# Reshaping a nanobody against an AsnC family regulator

The target was an AsnC family transcriptional regulator from Roseobacteraceae, possibly a single domain of it, and the binder was a 119-residue nanobody.

Target sequence: MTTCVFIQIRCKPGTTYRVAEEIALKEIHSELHSTSGEYDLLMKLYVPSGEDVGKYINDRLLDIPEIERTLTTLTFKAF

Starting nanobody: QVKLQESGGGLVQPGGSLRLSCASSVPLSIFDDLGWYRQAPGKQRELVAGIDSGGGTKYADSVKGRFTISRDDAKNTVFLQMNSLTTEDTAVYYCNAIRIENGEQVRYWGQGTQVTVSS

Predicted complex (target, then binder):
Amino acid sequence: MTTCVFIQIRCKPGTTYRVAEEIALKEIHSELHSTSGEYDLLMKLYVPSGEDVGKYINDRLLDIPEIERTLTTLTFKAF
Amino acid sequence: QVKLQESGGGLVQPGGSLRLSCASSVPLSIFDDLGWYRQAPGKQRELVAGIDSGGGTKYADSVKGRFTISRDDAKNTVFLQMNSLTTEDTAVYYCNAIRIENGEQVRYWGQGTQVTVSS
């Protein structure tokens, strides 16, 4: 089973589209959107059951240094 | 408040070795990942080596077998031992720390140290 999570991503100014491109190459997300506000991108992905969610995400974004900050939102139920 | 300070860079001949150090103003145990990145002129910054809180390591393919990352928690210091250096390793090397708390991930950077490998 998997857990659906949403990740808000803040990028170094001027790098958002490059970061989005890097994430797309990893093919880990189900959706990726540019957003307004404090964060620049919103990513939806599924994390396998039994994984440490924070580590799973960090391990897959570690090599994109332009990511300054992320915020992960766990979900419990889709309607 | 988190400060990372690199040292140990310099000029070295091809085939030589250098050891980089990164001193942290806070205990290393608060970080989920520590690592070294590098940026050569005209290129993007890239991950060189990382070490997690459990001691697990990862390396860029271009440095595997030549570079070793380690940490000394008592001294709040991360090291990068660089052996068999080539001109391709010339770059500014940056220390990086990642803290994950309550679903938030934040990166911290040092100011960088220059490594120059010249024939």

The site comprised helical residues including G54 and N58, a loop from L62 to I67, and a strand from E68 to L74. The nanobody's CDR3 ran along that strand, while its framework residues Y37 and W109 rested against the target's P65. Numbering is sequential along each chain rather than by an antibody scheme, and all substitutions were in the nanobody.

Every structure and binding outcome here was computed, not measured.

## 1. D33Q, D52V, G103K and R107N

This combination was predicted to bind worse than the start. The binder's D33 (CDR1) had hydrogen-bonded to target N58, D52 (CDR2) had formed a salt bridge with target K55, and R107 (CDR3) had hydrogen-bonded to the target loop's backbone. With no reliable placement for the new design, no single substitution could be blamed.

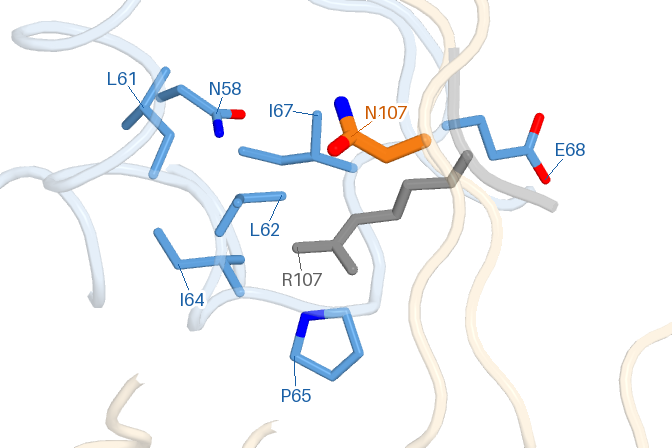
R107N near target L62, I67 and E68, with the old side chain gray, the new one orange and target residues blue. Here and below, any dashes link polar atoms that lie close in one sampled model; the text goes by what most predictions agree on, which may be fewer bonds.

## 2. E104M

Predicted binding stayed about level with E104M. In CDR3, glutamate had formed a salt bridge with target R69, whereas methionine lay against R69 and L71. The added nonpolar contact may have offset the lost charge pair. The start remained the running best.

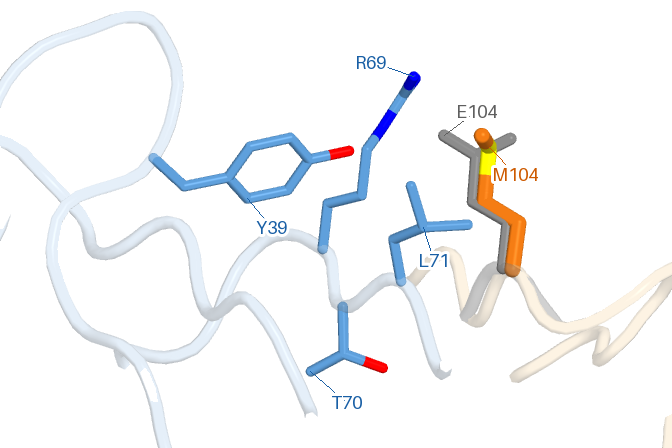
E104M beside target R69 and L71.

## 3. N102P

Proline at this CDR3 position was predicted to bind worse, and the modelled complex became uncertain. Asparagine had only grazed target L71, so contacts explain little. Proline's rigid backbone may have disturbed the turn.

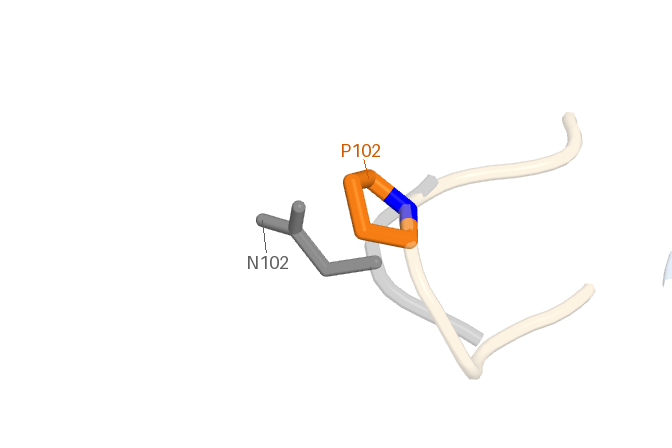
N102P, with no target residue close enough to draw.

## 4. I98V

I98V gave a design predicted to bind worse, with no dependable binding geometry. The CDR3 isoleucine had leaned on target N58, and valine, one carbon smaller, may have left that space underfilled.

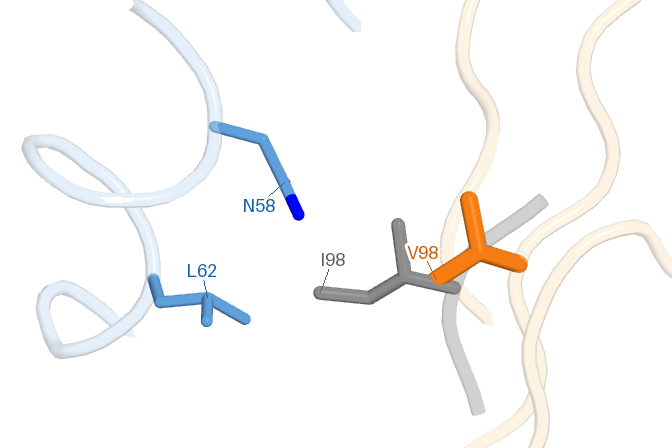
I98V near target N58 and L62.

## 5. D33L, I98W, N102I and E104Q

Together, these four were predicted to bind worse. Leucine could not reproduce D33's hydrogen bond to target N58, nor glutamine E104's salt bridge with target R69, and tryptophan added bulk at 98. The placement was too uncertain to separate these possibilities.

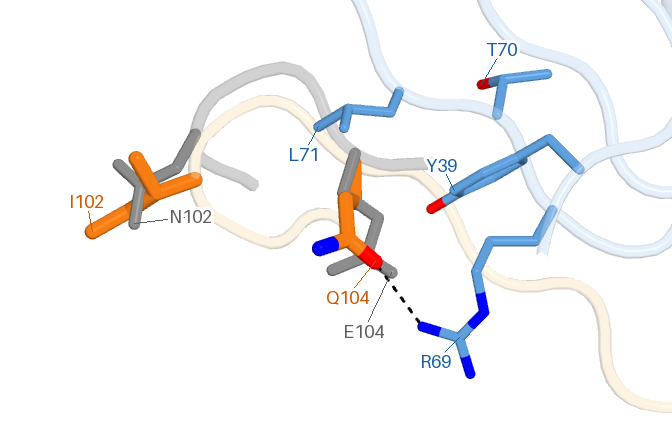
E104Q and N102I near target R69 and L71.

## 6. V106D

V106D left predicted binding essentially unchanged and was not kept. In CDR3, valine's contact with target R69 became a salt bridge, but neighboring R107 lost its backbone hydrogen bond to target E68. Gain and loss may have cancelled.

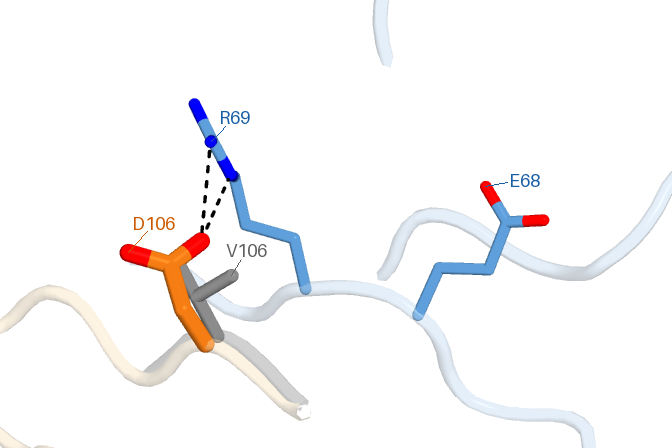
V106D beside target E68 and R69.

## 7. G103L

The G103L design was predicted to bind better and became the running best. Glycine, in CDR3, had offered only a backbone hydrogen bond to target T72. Leucine kept that bond and laid its side chain against T72 and L74, probably helping by covering nonpolar surface that glycine could not reach.

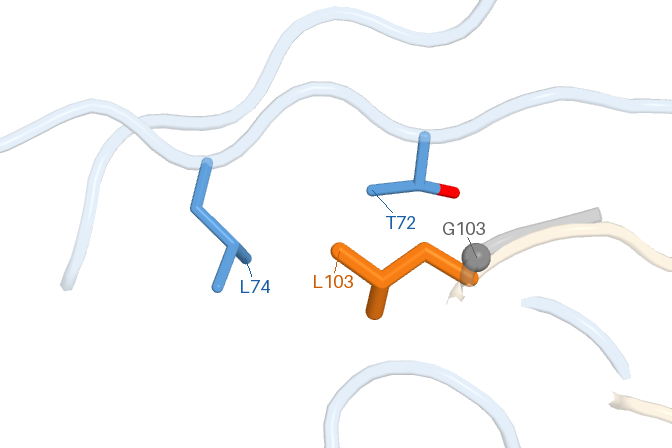
G103L beside target T72 and L74.

## 8. R107K

With R107K, the nanobody was predicted to bind worse than design 7 and could not be placed reliably. Arginine had hydrogen-bonded to the backbone of target L62, I64 and I67. Lysine retains the charge but lacks the broad guanidinium group, suggesting that hydrogen-bond geometry mattered here.

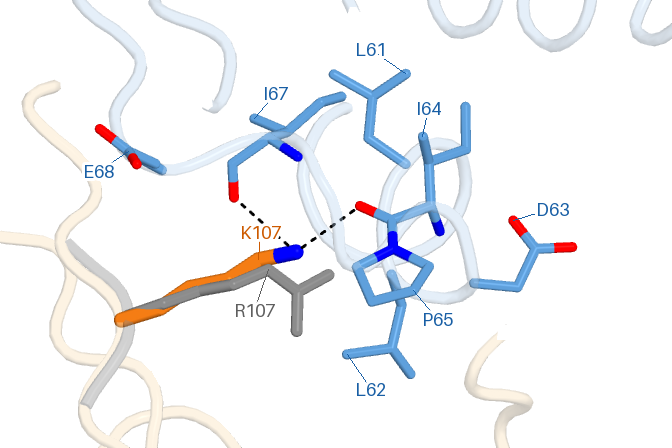
R107K near target L62, I64 and I67.

## 9. D33E, D52T, Q105F and R107G

This set was predicted to bind far worse, and its position on the target was unresolved. Glycine removed the side chain that held the target loop, and threonine gave up the salt bridge with target K55. Phenylalanine replaced a CDR3 glutamine that had touched target N58 and hydrogen-bonded to T70. Their individual effects remained unknown.

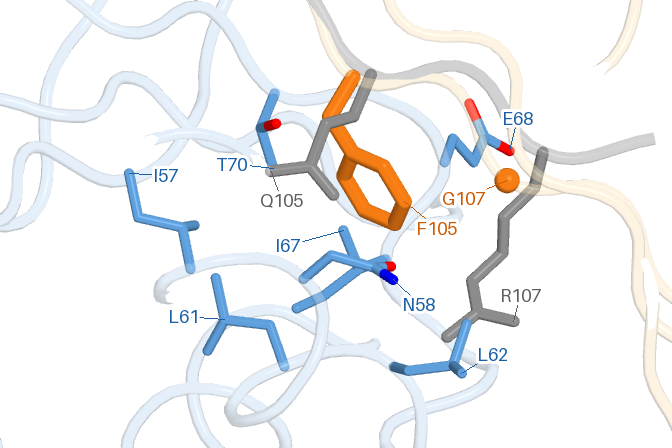
Q105F and R107G near target N58, L62, I67 and T70.

## 10. I98M

Methionine at 98 was predicted to bind far worse, without a trustworthy model of the complex. It is hydrophobic like isoleucine, but its flexible, unbranched chain may have fitted less snugly against target N58.

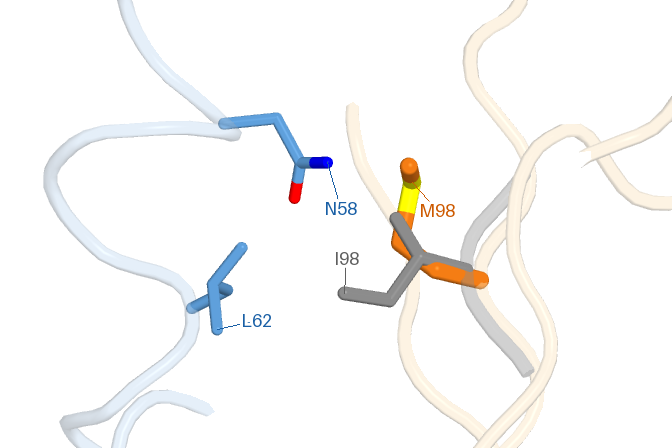
I98M near target N58 and L62.

## 11. I98L

I98L was also predicted to bind far worse, again with uncertain placement. Leucine matches isoleucine in size but branches one carbon farther out. Taken with valine and methionine, this suggested that the position beside target N58 needed both isoleucine's volume and its shape.

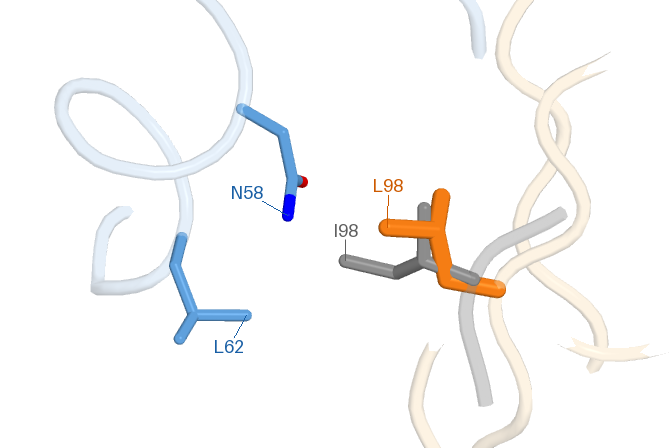
I98L near target N58 and L62.

## 12. V106P

The prediction for V106P was far worse binding, with no settled arrangement on the target. Valine had touched target R69, between two binder residues whose backbones bonded to T70 and E68. Proline may have distorted this strand pairing, which aspartate had only partly disturbed.

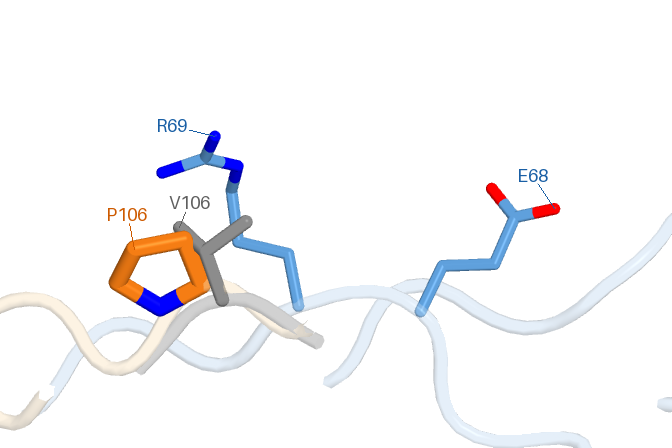
V106P near target E68 and R69.

## 13. D33I, K58T, I100V and L103Y

These substitutions produced a design predicted to bind far worse. The binder's K58 (CDR2) had only brushed target D59, but D33 had hydrogen-bonded to target N58, I100 had covered G54 and N58, and L103 had covered T72 and L74. No reliable complex emerged to show which change mattered.

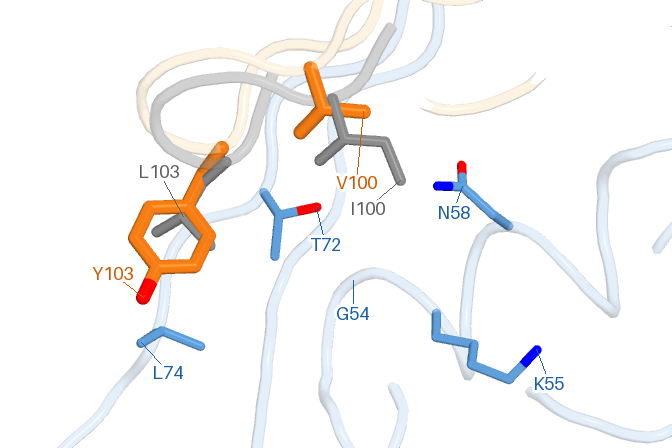
L103Y and I100V near target G54, N58, T72 and L74.

## 14. Q105W

Carrying Q105W, the nanobody was predicted to bind far better than design 7, making it the running best. Glutamine had touched target N58 and hydrogen-bonded to T70. Tryptophan kept the backbone bond to T70, hydrogen-bonded to N58, and spread across N58, I67, E68, R69 and T70. Its broad ring, with an NH donor, apparently suited the space between helix and strand.

Elsewhere, the binder's I98 gained contact with target L62, and R107 with P65 and E68. D33 no longer sat near the like charge of target D59. The gain came despite losing Q44's hydrogen bond to target R18 and D52's salt bridge with K55.

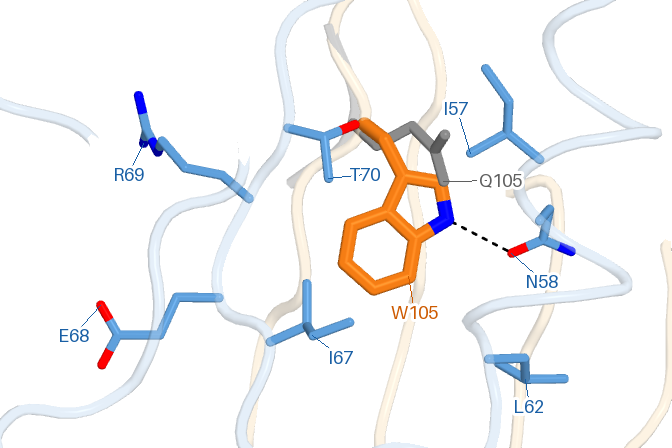
Q105W among target N58, I67, E68, R69 and T70.

## 15. R107E

R107E was predicted to bind far worse than design 14, and its placement was doubtful. Glutamate cannot donate the hydrogen bonds that arginine had made to the target loop, and it would put a negative charge near target E68. As with lysine, losing the guanidinium group was a plausible cause.

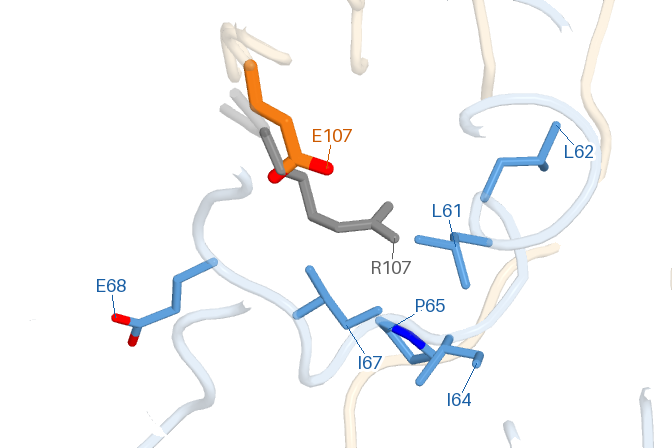
R107E near target L62, I64, I67 and E68.

## 16. D32N

Little changed in predicted binding with D32N. Neither aspartate nor asparagine at this CDR1 position made lasting contact with the target, and design 14 remained the running best.

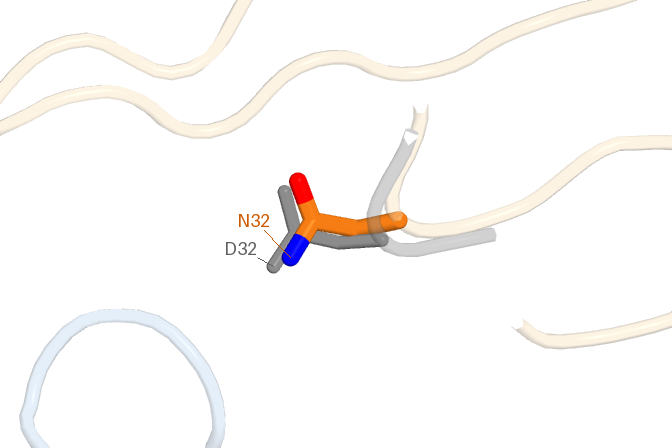
D32N, with no target residue close enough to draw.

## 17. D32N, D33N, E101R and V106I

This design was predicted to bind better and became the running best with all four substitutions. N32 lightly touched target N58, while N33 kept the hydrogen bond to N58 but lost contact with L62. I106 lay against target R69 as valine had, and CDR3 position 101 still had no persistent contact. The binder's R45 came near the like charge of target K12.

These contacts did not clearly explain the gain. Removing three negative charges may have helped near the target's acidic residues, but D32N alone had made little difference and the others were not isolated.

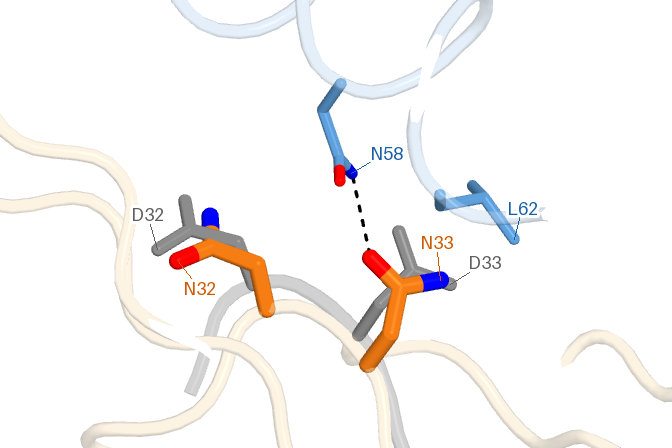
D33N and D32N near target N58 and L62.

## 18. I98W

Tryptophan at 98 was predicted to bind far worse than design 17. It kept isoleucine's contact with target L62 and added I67, while the binder's E104 regained its salt bridge with target R69. However, I100 lost contact with target G54 and N58. The bulky ring probably pushed that part of CDR3 off the helix, another sign that position 98 needed a close fit.

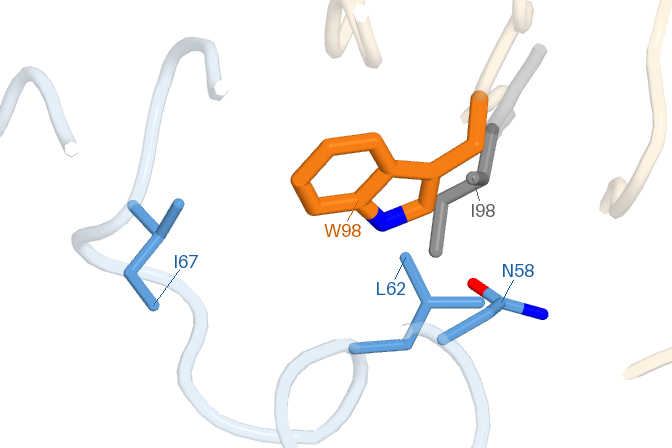
I98W near target N58, L62 and I67.

## What this target wants from a binder

Design 17 was the best overall, carrying D32N, D33N, E101R, G103L, Q105W and V106I. It was predicted to bind far better than the start, with a confidently modelled interface.

Final nanobody: QVKLQESGGGLVQPGGSLRLSCASSVPLSIFNNLGWYRQAPGKQRELVAGIDSGGGTKYADSVKGRFTISRDDAKNTVFLQMNSLTTEDTAVYYCNAIRIRNLEWIRYWGQGTQVTVSS

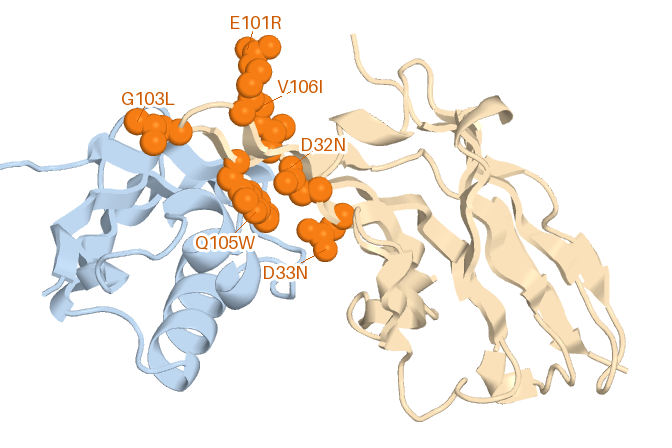
The final complex, with the target pale blue, the binder pale orange and side chains that differ from the start as orange spheres.

The predictions favored a CDR3 paired with the target strand, with backbone bonds from binder positions 103, 105 and 107 to target T72, T70 and E68. Along it, they favored leucine at 103 over T72 and L74, tryptophan at 105 between N58 and the strand, and arginine at 107 bonding to the backbone of L62, I64 and I67.

They also favored isoleucine at 98, against target L62. In the best model, the binder's I100 covered target G54 and N58, N33 hydrogen-bonded to N58, and Y37 and W109 rested on P65, though these residues were not tested singly.

Positions 104 and 106 were more tolerant, and salt bridges to target R69 brought no clear predicted advantage. The predictions argued against proline at 102 or 106, against replacing R107 even with lysine, and against smaller, larger or differently shaped hydrophobic side chains at 98.